# Designing an antibody Fv against an Immunity protein 35 domain-containing protein

The starting design is an antibody Fv whose heavy and light chains sit across strands, loops and a helix of a bacterial Immunity protein 35 domain-containing protein.

Target: MSDCEKQLRDMCKQYAKEARAGDMRFYPLNYGDEEDHYEAYSIRYIIDGSGKYLGAKLMIAGGGPNVWVDTFEGEIQGFWGSDKCSFPIYDYEYIDDYWEEMYKCLS

Starting design: VH: DVQLQESGPSLVKPSQTLSLTCSVTGDTTRLPLFSWIRKFPGNRLEYMGYVTLSGFTYYNPSLKSRISITRDTSKNQYYLDLNSVTTEDTATYYCANDKYGYWGQGTLVTVSA VL: DIVLTQSPATLSVTPGNSVSLSCRASQSVDNQLHWYQQKSHESPRLLIKFATTLESGIPSRFSGSGSGTDFTLSINSVETEDFGMYFCQQLYDIPPTFGGGTKLEIK

Numbering runs sequentially along each chain, without an antibody scheme. Heavy CDR-H2 hydrogen-bonds to target E73 and lies over the strands around target S86. The light chain reaches target helix residues K13, K17 and R20, along with F87, P88, Y90 and D91.

All structures and outcomes here are computational predictions, not measurements. Each candidate is made from and compared with the reference, the best design so far, and only an improvement is carried forward.

## Heavy S54K/K99Q

Heavy S54 hydrogen-bonds to target E73, and heavy K99 rests against target Y92. Does S54K/K99Q lose predicted affinity?

Result: Yes, a great deal. No reliable pose emerges, so neither substitution can be singled out.

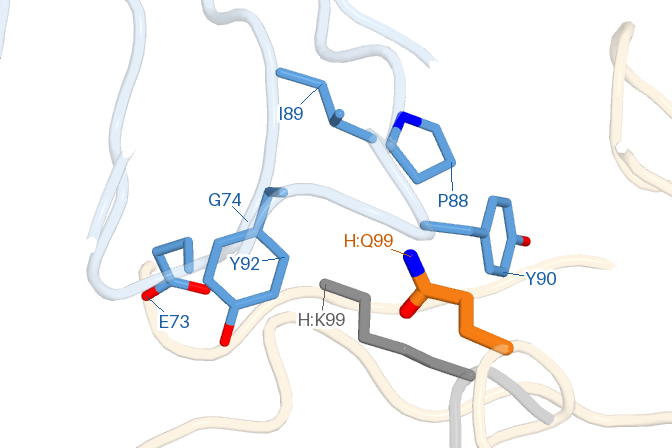
Heavy K99Q overlaid on the reference pose near target E73, Y90 and Y92, with the old side chain gray, the new one orange and target residues blue. Throughout, dashed lines are the polar contacts of just the one model drawn; some don't hold up in repeat predictions, and the text doesn't count them.

## Light D93L/I94T

Light D93 forms a salt bridge with target K13, while light I94 touches target F87 and P88. Is D93L/I94T predicted to be a poorer binder?

Result: Yes, far poorer. Its placement is uncertain. Leucine cannot form the salt bridge, which may contribute.

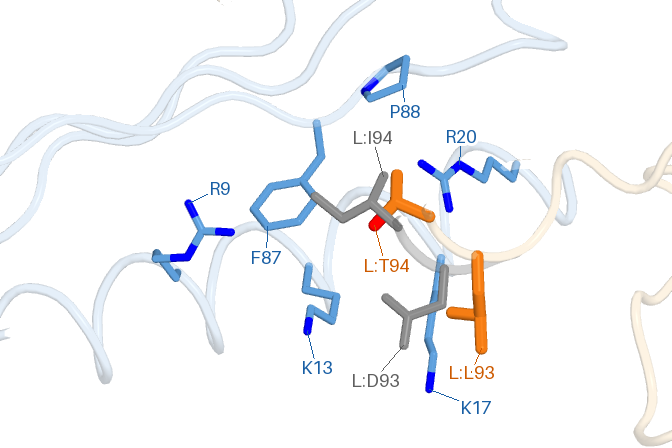
Light D93L/I94T with target K13, K17, F87 and P88.

## Light I94S

Serine replaces the isoleucine lying against target F87 and P88. Is I94S expected to outperform the reference?

Result: No, it underperforms badly and has no dependable pose. This reference may rely on isoleucine's nonpolar contacts.

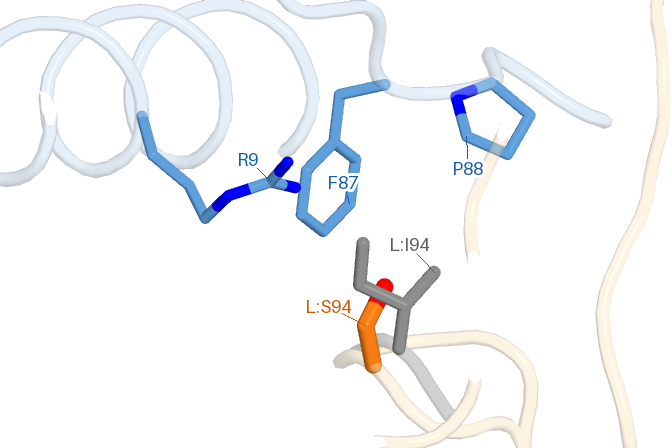
Light I94S overlaid on the reference pose, with target R9, F87 and P88.

## Heavy Y50P

Heavy Y50 hydrogen-bonds to target S86 and leans on P88. Does Y50P enhance modelled binding?

Result: No, binding is greatly diminished, and the pose is unresolved. Proline lacks the aromatic ring and hydroxyl, and may also distort the backbone.

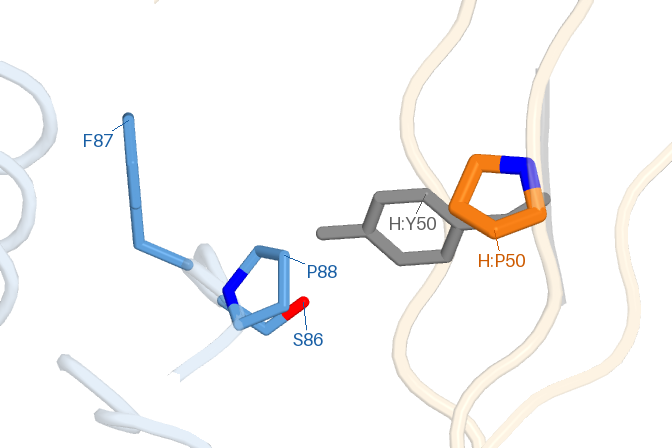
Heavy Y50P overlaid on the reference pose, with target S86, F87 and P88.

## Heavy S54N/light Y92F

Heavy S54 bonds to target E73. Light Y92 touches target K17 and bonds to R20 through its own backbone. Does S54N/Y92F lose predicted affinity?

Result: Yes, the loss is large. Both substitutions look conservative, and without a trustworthy pose the cause stays open.

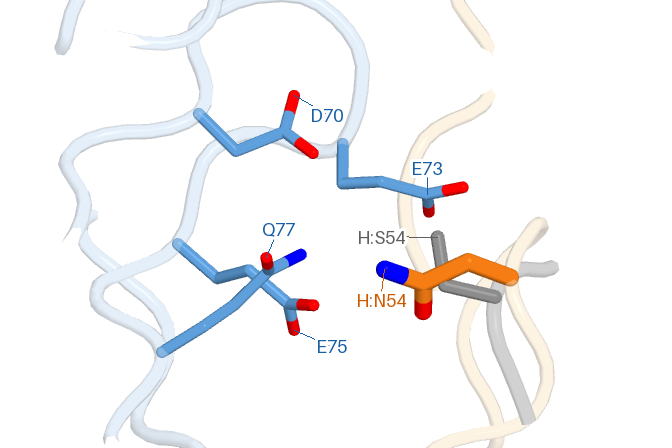
Heavy S54N with target D70, E73, E75 and Q77.

## Heavy T29I/K99R

Heavy T29 has no lasting target contact, and heavy K99 touches target Y92. Is T29I/K99R a poorer binder in the prediction?

Result: No, it is about equivalent, and the reference stays. Heavy R99 adds hydrogen bonds to the backbone of target E73 and G74, yet the pair brings no net benefit.

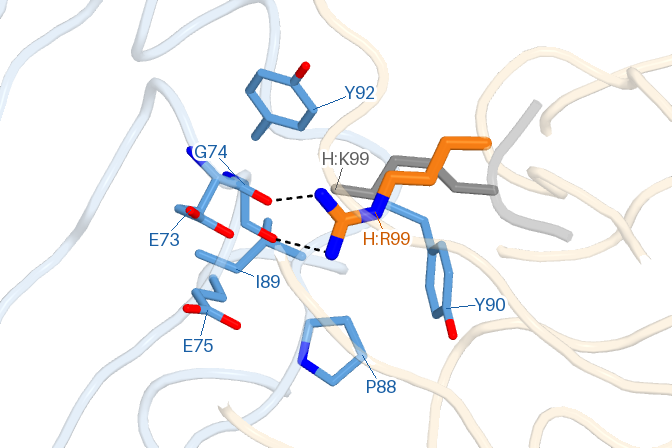
Heavy K99R with target E73, G74 and Y92.

## Heavy K99R/light D30Y

Heavy K99 rests on target Y92, while light D30 makes no consistent contact. Is K99R/D30Y expected to outperform the reference?

Result: Yes, by a wide margin, and it becomes the reference. Heavy R99 bonds to the backbone of target Y90 and lies against Y90 and Y92. Light Y30 covers target A21, a small nonpolar residue suited to a ring. That contact may help, though neither substitution is tested alone. Meanwhile, light I94 leaves target F87, and heavy F56 leaves target Q77 and F79.

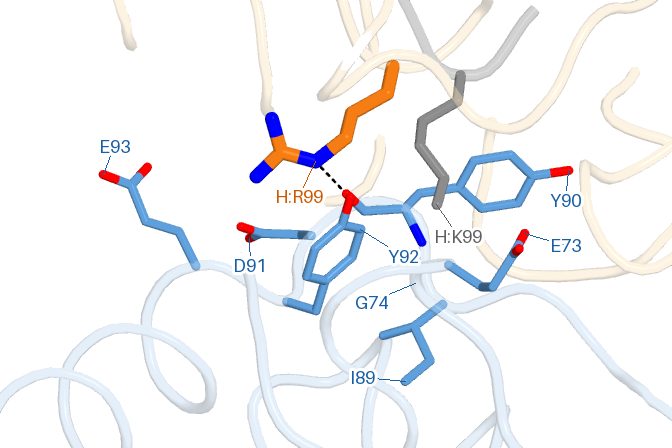
Heavy K99R with target Y90, D91, Y92 and E93.

## Light I94S with heavy R99 and light Y30

Light I94 now touches target R20, P88 and Y90. Does I94S enhance predicted binding here?

Result: Yes, and it is carried forward. Light S94 contacts target F87 and bonds through its backbone to target K13, while heavy F56 regains target Q77 and F79. The same substitution is very costly in the starting design, so its value apparently depends on how the surrounding loops sit.

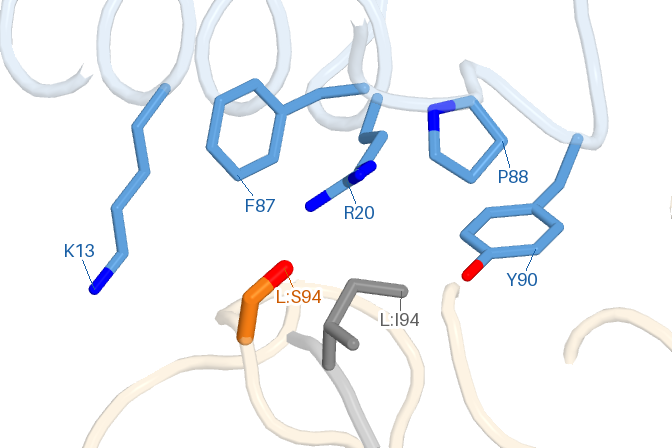
Light I94S with target K13, R20, F87, P88 and Y90.

## Heavy T52A/Y58F

Heavy T52 grazes target E73, E75 and S86, and heavy Y58 rests on target F87. Does T52A/Y58F lose computed affinity?

Result: Yes, affinity falls. Heavy F58 keeps the contact, while heavy A52 only brushes target E75. Each substitution removes a hydroxyl, but the contacts do not clearly explain the loss.

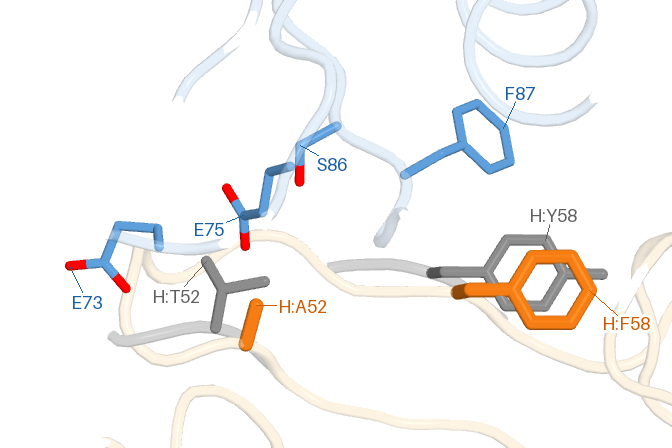
Heavy T52A/Y58F with target E73, E75, S86 and F87.

## Heavy T52S/light S94L

Heavy T52 skims target E73, E75 and S86, while light S94 engages target K13 and F87. Is T52S/S94L predicted to bind more poorly?

Result: Yes, it is a poorer binder. Heavy S52 gains hydrogen bonds to target E73 and E75. Light L94 touches target F87 and P88 but loses the bond to K13, and light D93 loses its salt bridge to that lysine. The light-chain losses plausibly outweigh the new bonds.

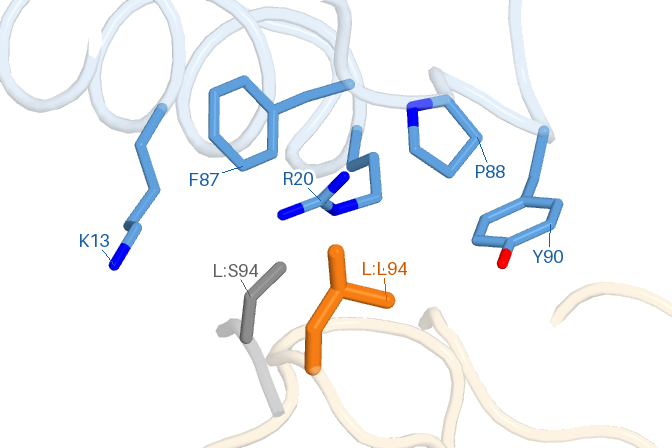
Light S94L with target K13, R20, F87 and P88.

## Heavy L33Q

Heavy L33 sits against target P88. Is L33Q expected to outperform the reference?

Result: No, they perform alike, and leucine stays. Glutamine keeps the same contact, which may explain the tie, although heavy R30 gains a bond to the backbone of target L54.

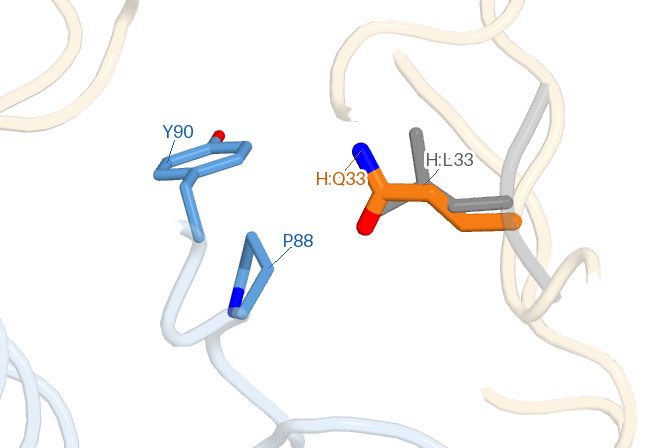
Heavy L33Q with target P88 and Y90.

## Heavy L33Q/T52S

Heavy L33 touches target P88, and heavy T52 only just reaches target E73, E75 and S86. Does L33Q/T52S enhance modelled binding?

Result: Yes, and this candidate becomes the reference. Heavy Q33 bonds to the backbone of target E73 and G74, heavy S52 to target E73 and E75, and heavy Y50 now to target E75. Since L33Q alone is neutral, the smaller serine probably lets a shared polar network form.

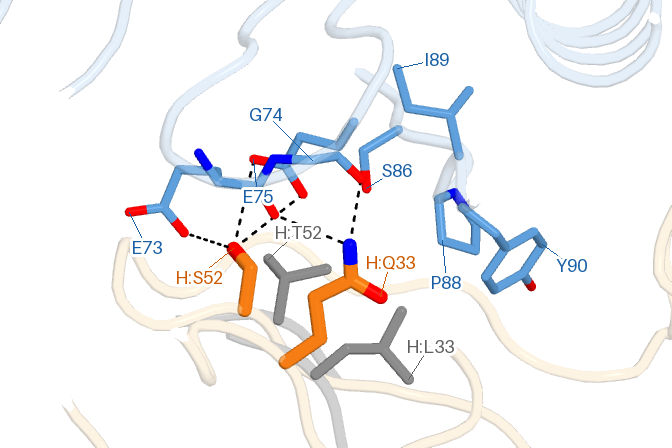
Heavy L33Q/T52S with target E73, G74, E75 and P88.

## Heavy F56Y

Heavy F56 lies across target E75, Q77, F79 and S86. Does F56Y lose predicted affinity?

Result: Yes, affinity is lost. Tyrosine touches the same residues, so the contacts give no explanation. Its hydroxyl may be costly to bury without a partner.

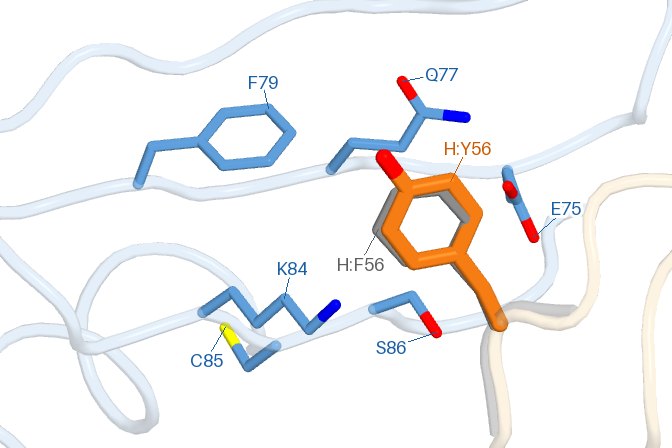
Heavy F56Y with target E75, Q77, F79 and S86.

## Heavy Y50L/F56L

Heavy Y50 bonds to target E75 and S86 and touches P88, while heavy F56 covers the neighbouring strands. Is Y50L/F56L a poorer binder in the prediction?

Result: Yes, much poorer. Both leucines touch the target, but the pose shifts. The tyrosine's hydrogen bonds vanish, as do bonds from heavy S52, S54 and T57. New salt bridges from heavy R30 to target D96 and E100 do not compensate. One or both rings likely hold CDR-H2 in register.

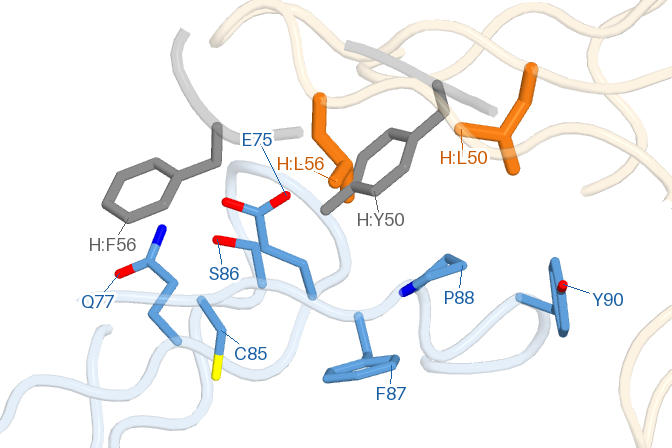
Heavy Y50L/F56L with target E75, S86, P88 and Y90.

## Heavy S52L/light Y30L

Heavy S52 bonds to target E73 and E75, and light Y30 covers target A21. Is S52L/Y30L expected to outperform the reference?

Result: No, it falls far short. Light L30 still touches target A21. Heavy L52 meets the glutamates without bonding, heavy Q33 loses its bonds to the target backbone, and heavy Y50 loses its bond to target S86. Disruption of this network is the likely cause.

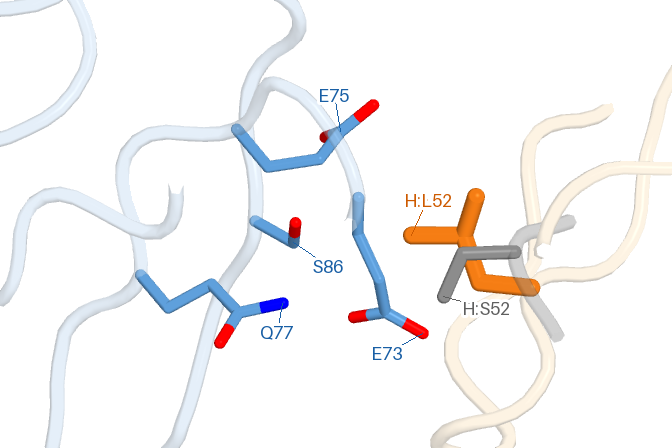
Heavy S52L with target E73, E75, Q77 and S86.

## Heavy S52V

Valine replaces the serine bonded to target E73 and E75. Does S52V enhance predicted binding?

Result: No, binding is sharply diminished. Valine touches both glutamates but has no hydroxyl to offer them, and light S94 loses its bond to target K13. A nonpolar group probably leaves these carboxylates poorly satisfied.

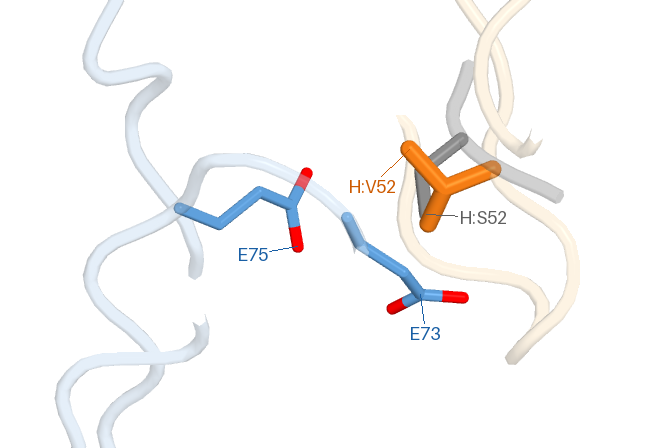
Heavy S52V with target E73 and E75.

## Light F50Y

Light F50 rests against target Y90 and D91. Does F50Y lose computed affinity?

Result: No, affinity is roughly preserved, and the reference stays. Tyrosine keeps only the contact with target D91, while heavy L53 gains one with target F72. Either ring seems acceptable here.

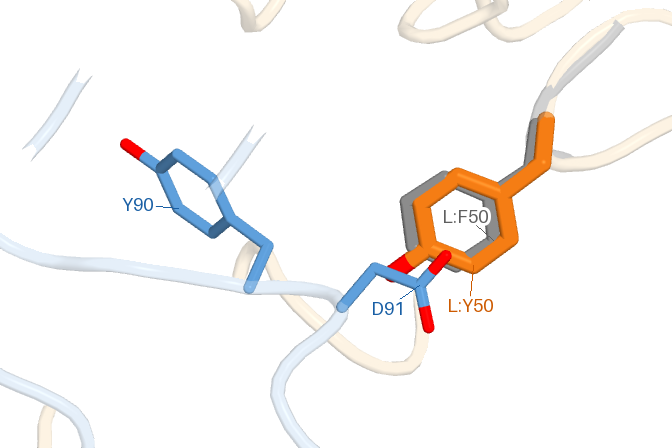
Light F50Y with target Y90 and D91.

## What the predictions favor

The best design carries heavy L33Q/T52S/K99R and light D30Y/I94S, and is predicted to bind far better than the start.

Final design: VH: DVQLQESGPSLVKPSQTLSLTCSVTGDTTRLPQFSWIRKFPGNRLEYMGYVSLSGFTYYNPSLKSRISITRDTSKNQYYLDLNSVTTEDTATYYCANDRYGYWGQGTLVTVSA VL: DIVLTQSPATLSVTPGNSVSLSCRASQSVYNQLHWYQQKSHESPRLLIKFATTLESGIPSRFSGSGSGTDFTLSINSVETEDFGMYFCQQLYDSPPTFGGGTKLEIK

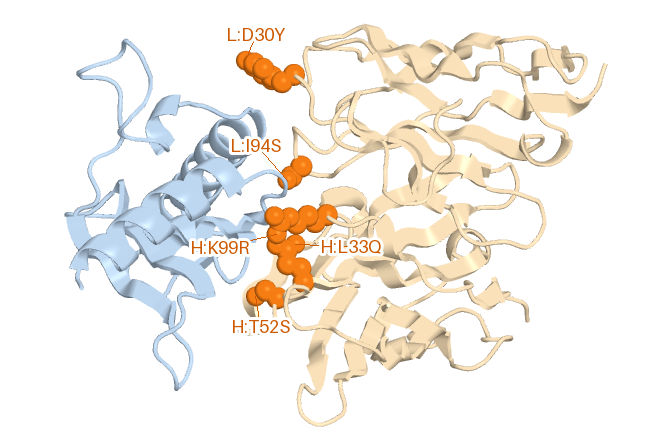
The final complex, with the target pale blue, the binder pale orange and side chains that differ from the start as orange spheres.

Around target E73, G74 and E75, the predictions favor hydrogen-bond donors: a small serine at heavy 52 together with glutamine at heavy 33, beside the retained heavy S54. Over the target strands they favor aromatic residues, with heavy Y50 supplying a bonding hydroxyl and heavy F56 a plain ring.

Along the target helix, the favored arrangement pairs acidic light D93 with target K13 and K17 and sets light Y30 on target A21. Serine is preferred at light 94, but that benefit appears only with heavy R99 and light Y30 present. In the final model, heavy R99 bonds to target Y92 and forms a salt bridge with E93, while light F50 and L91 give target Y90 nonpolar partners.

The predictions argue against nonpolar side chains at heavy 52, proline at heavy 50, tyrosine at heavy 56, and replacing both of those rings with leucine. They also disfavor candidates that break the contacts between light CDR-L3 and target K13.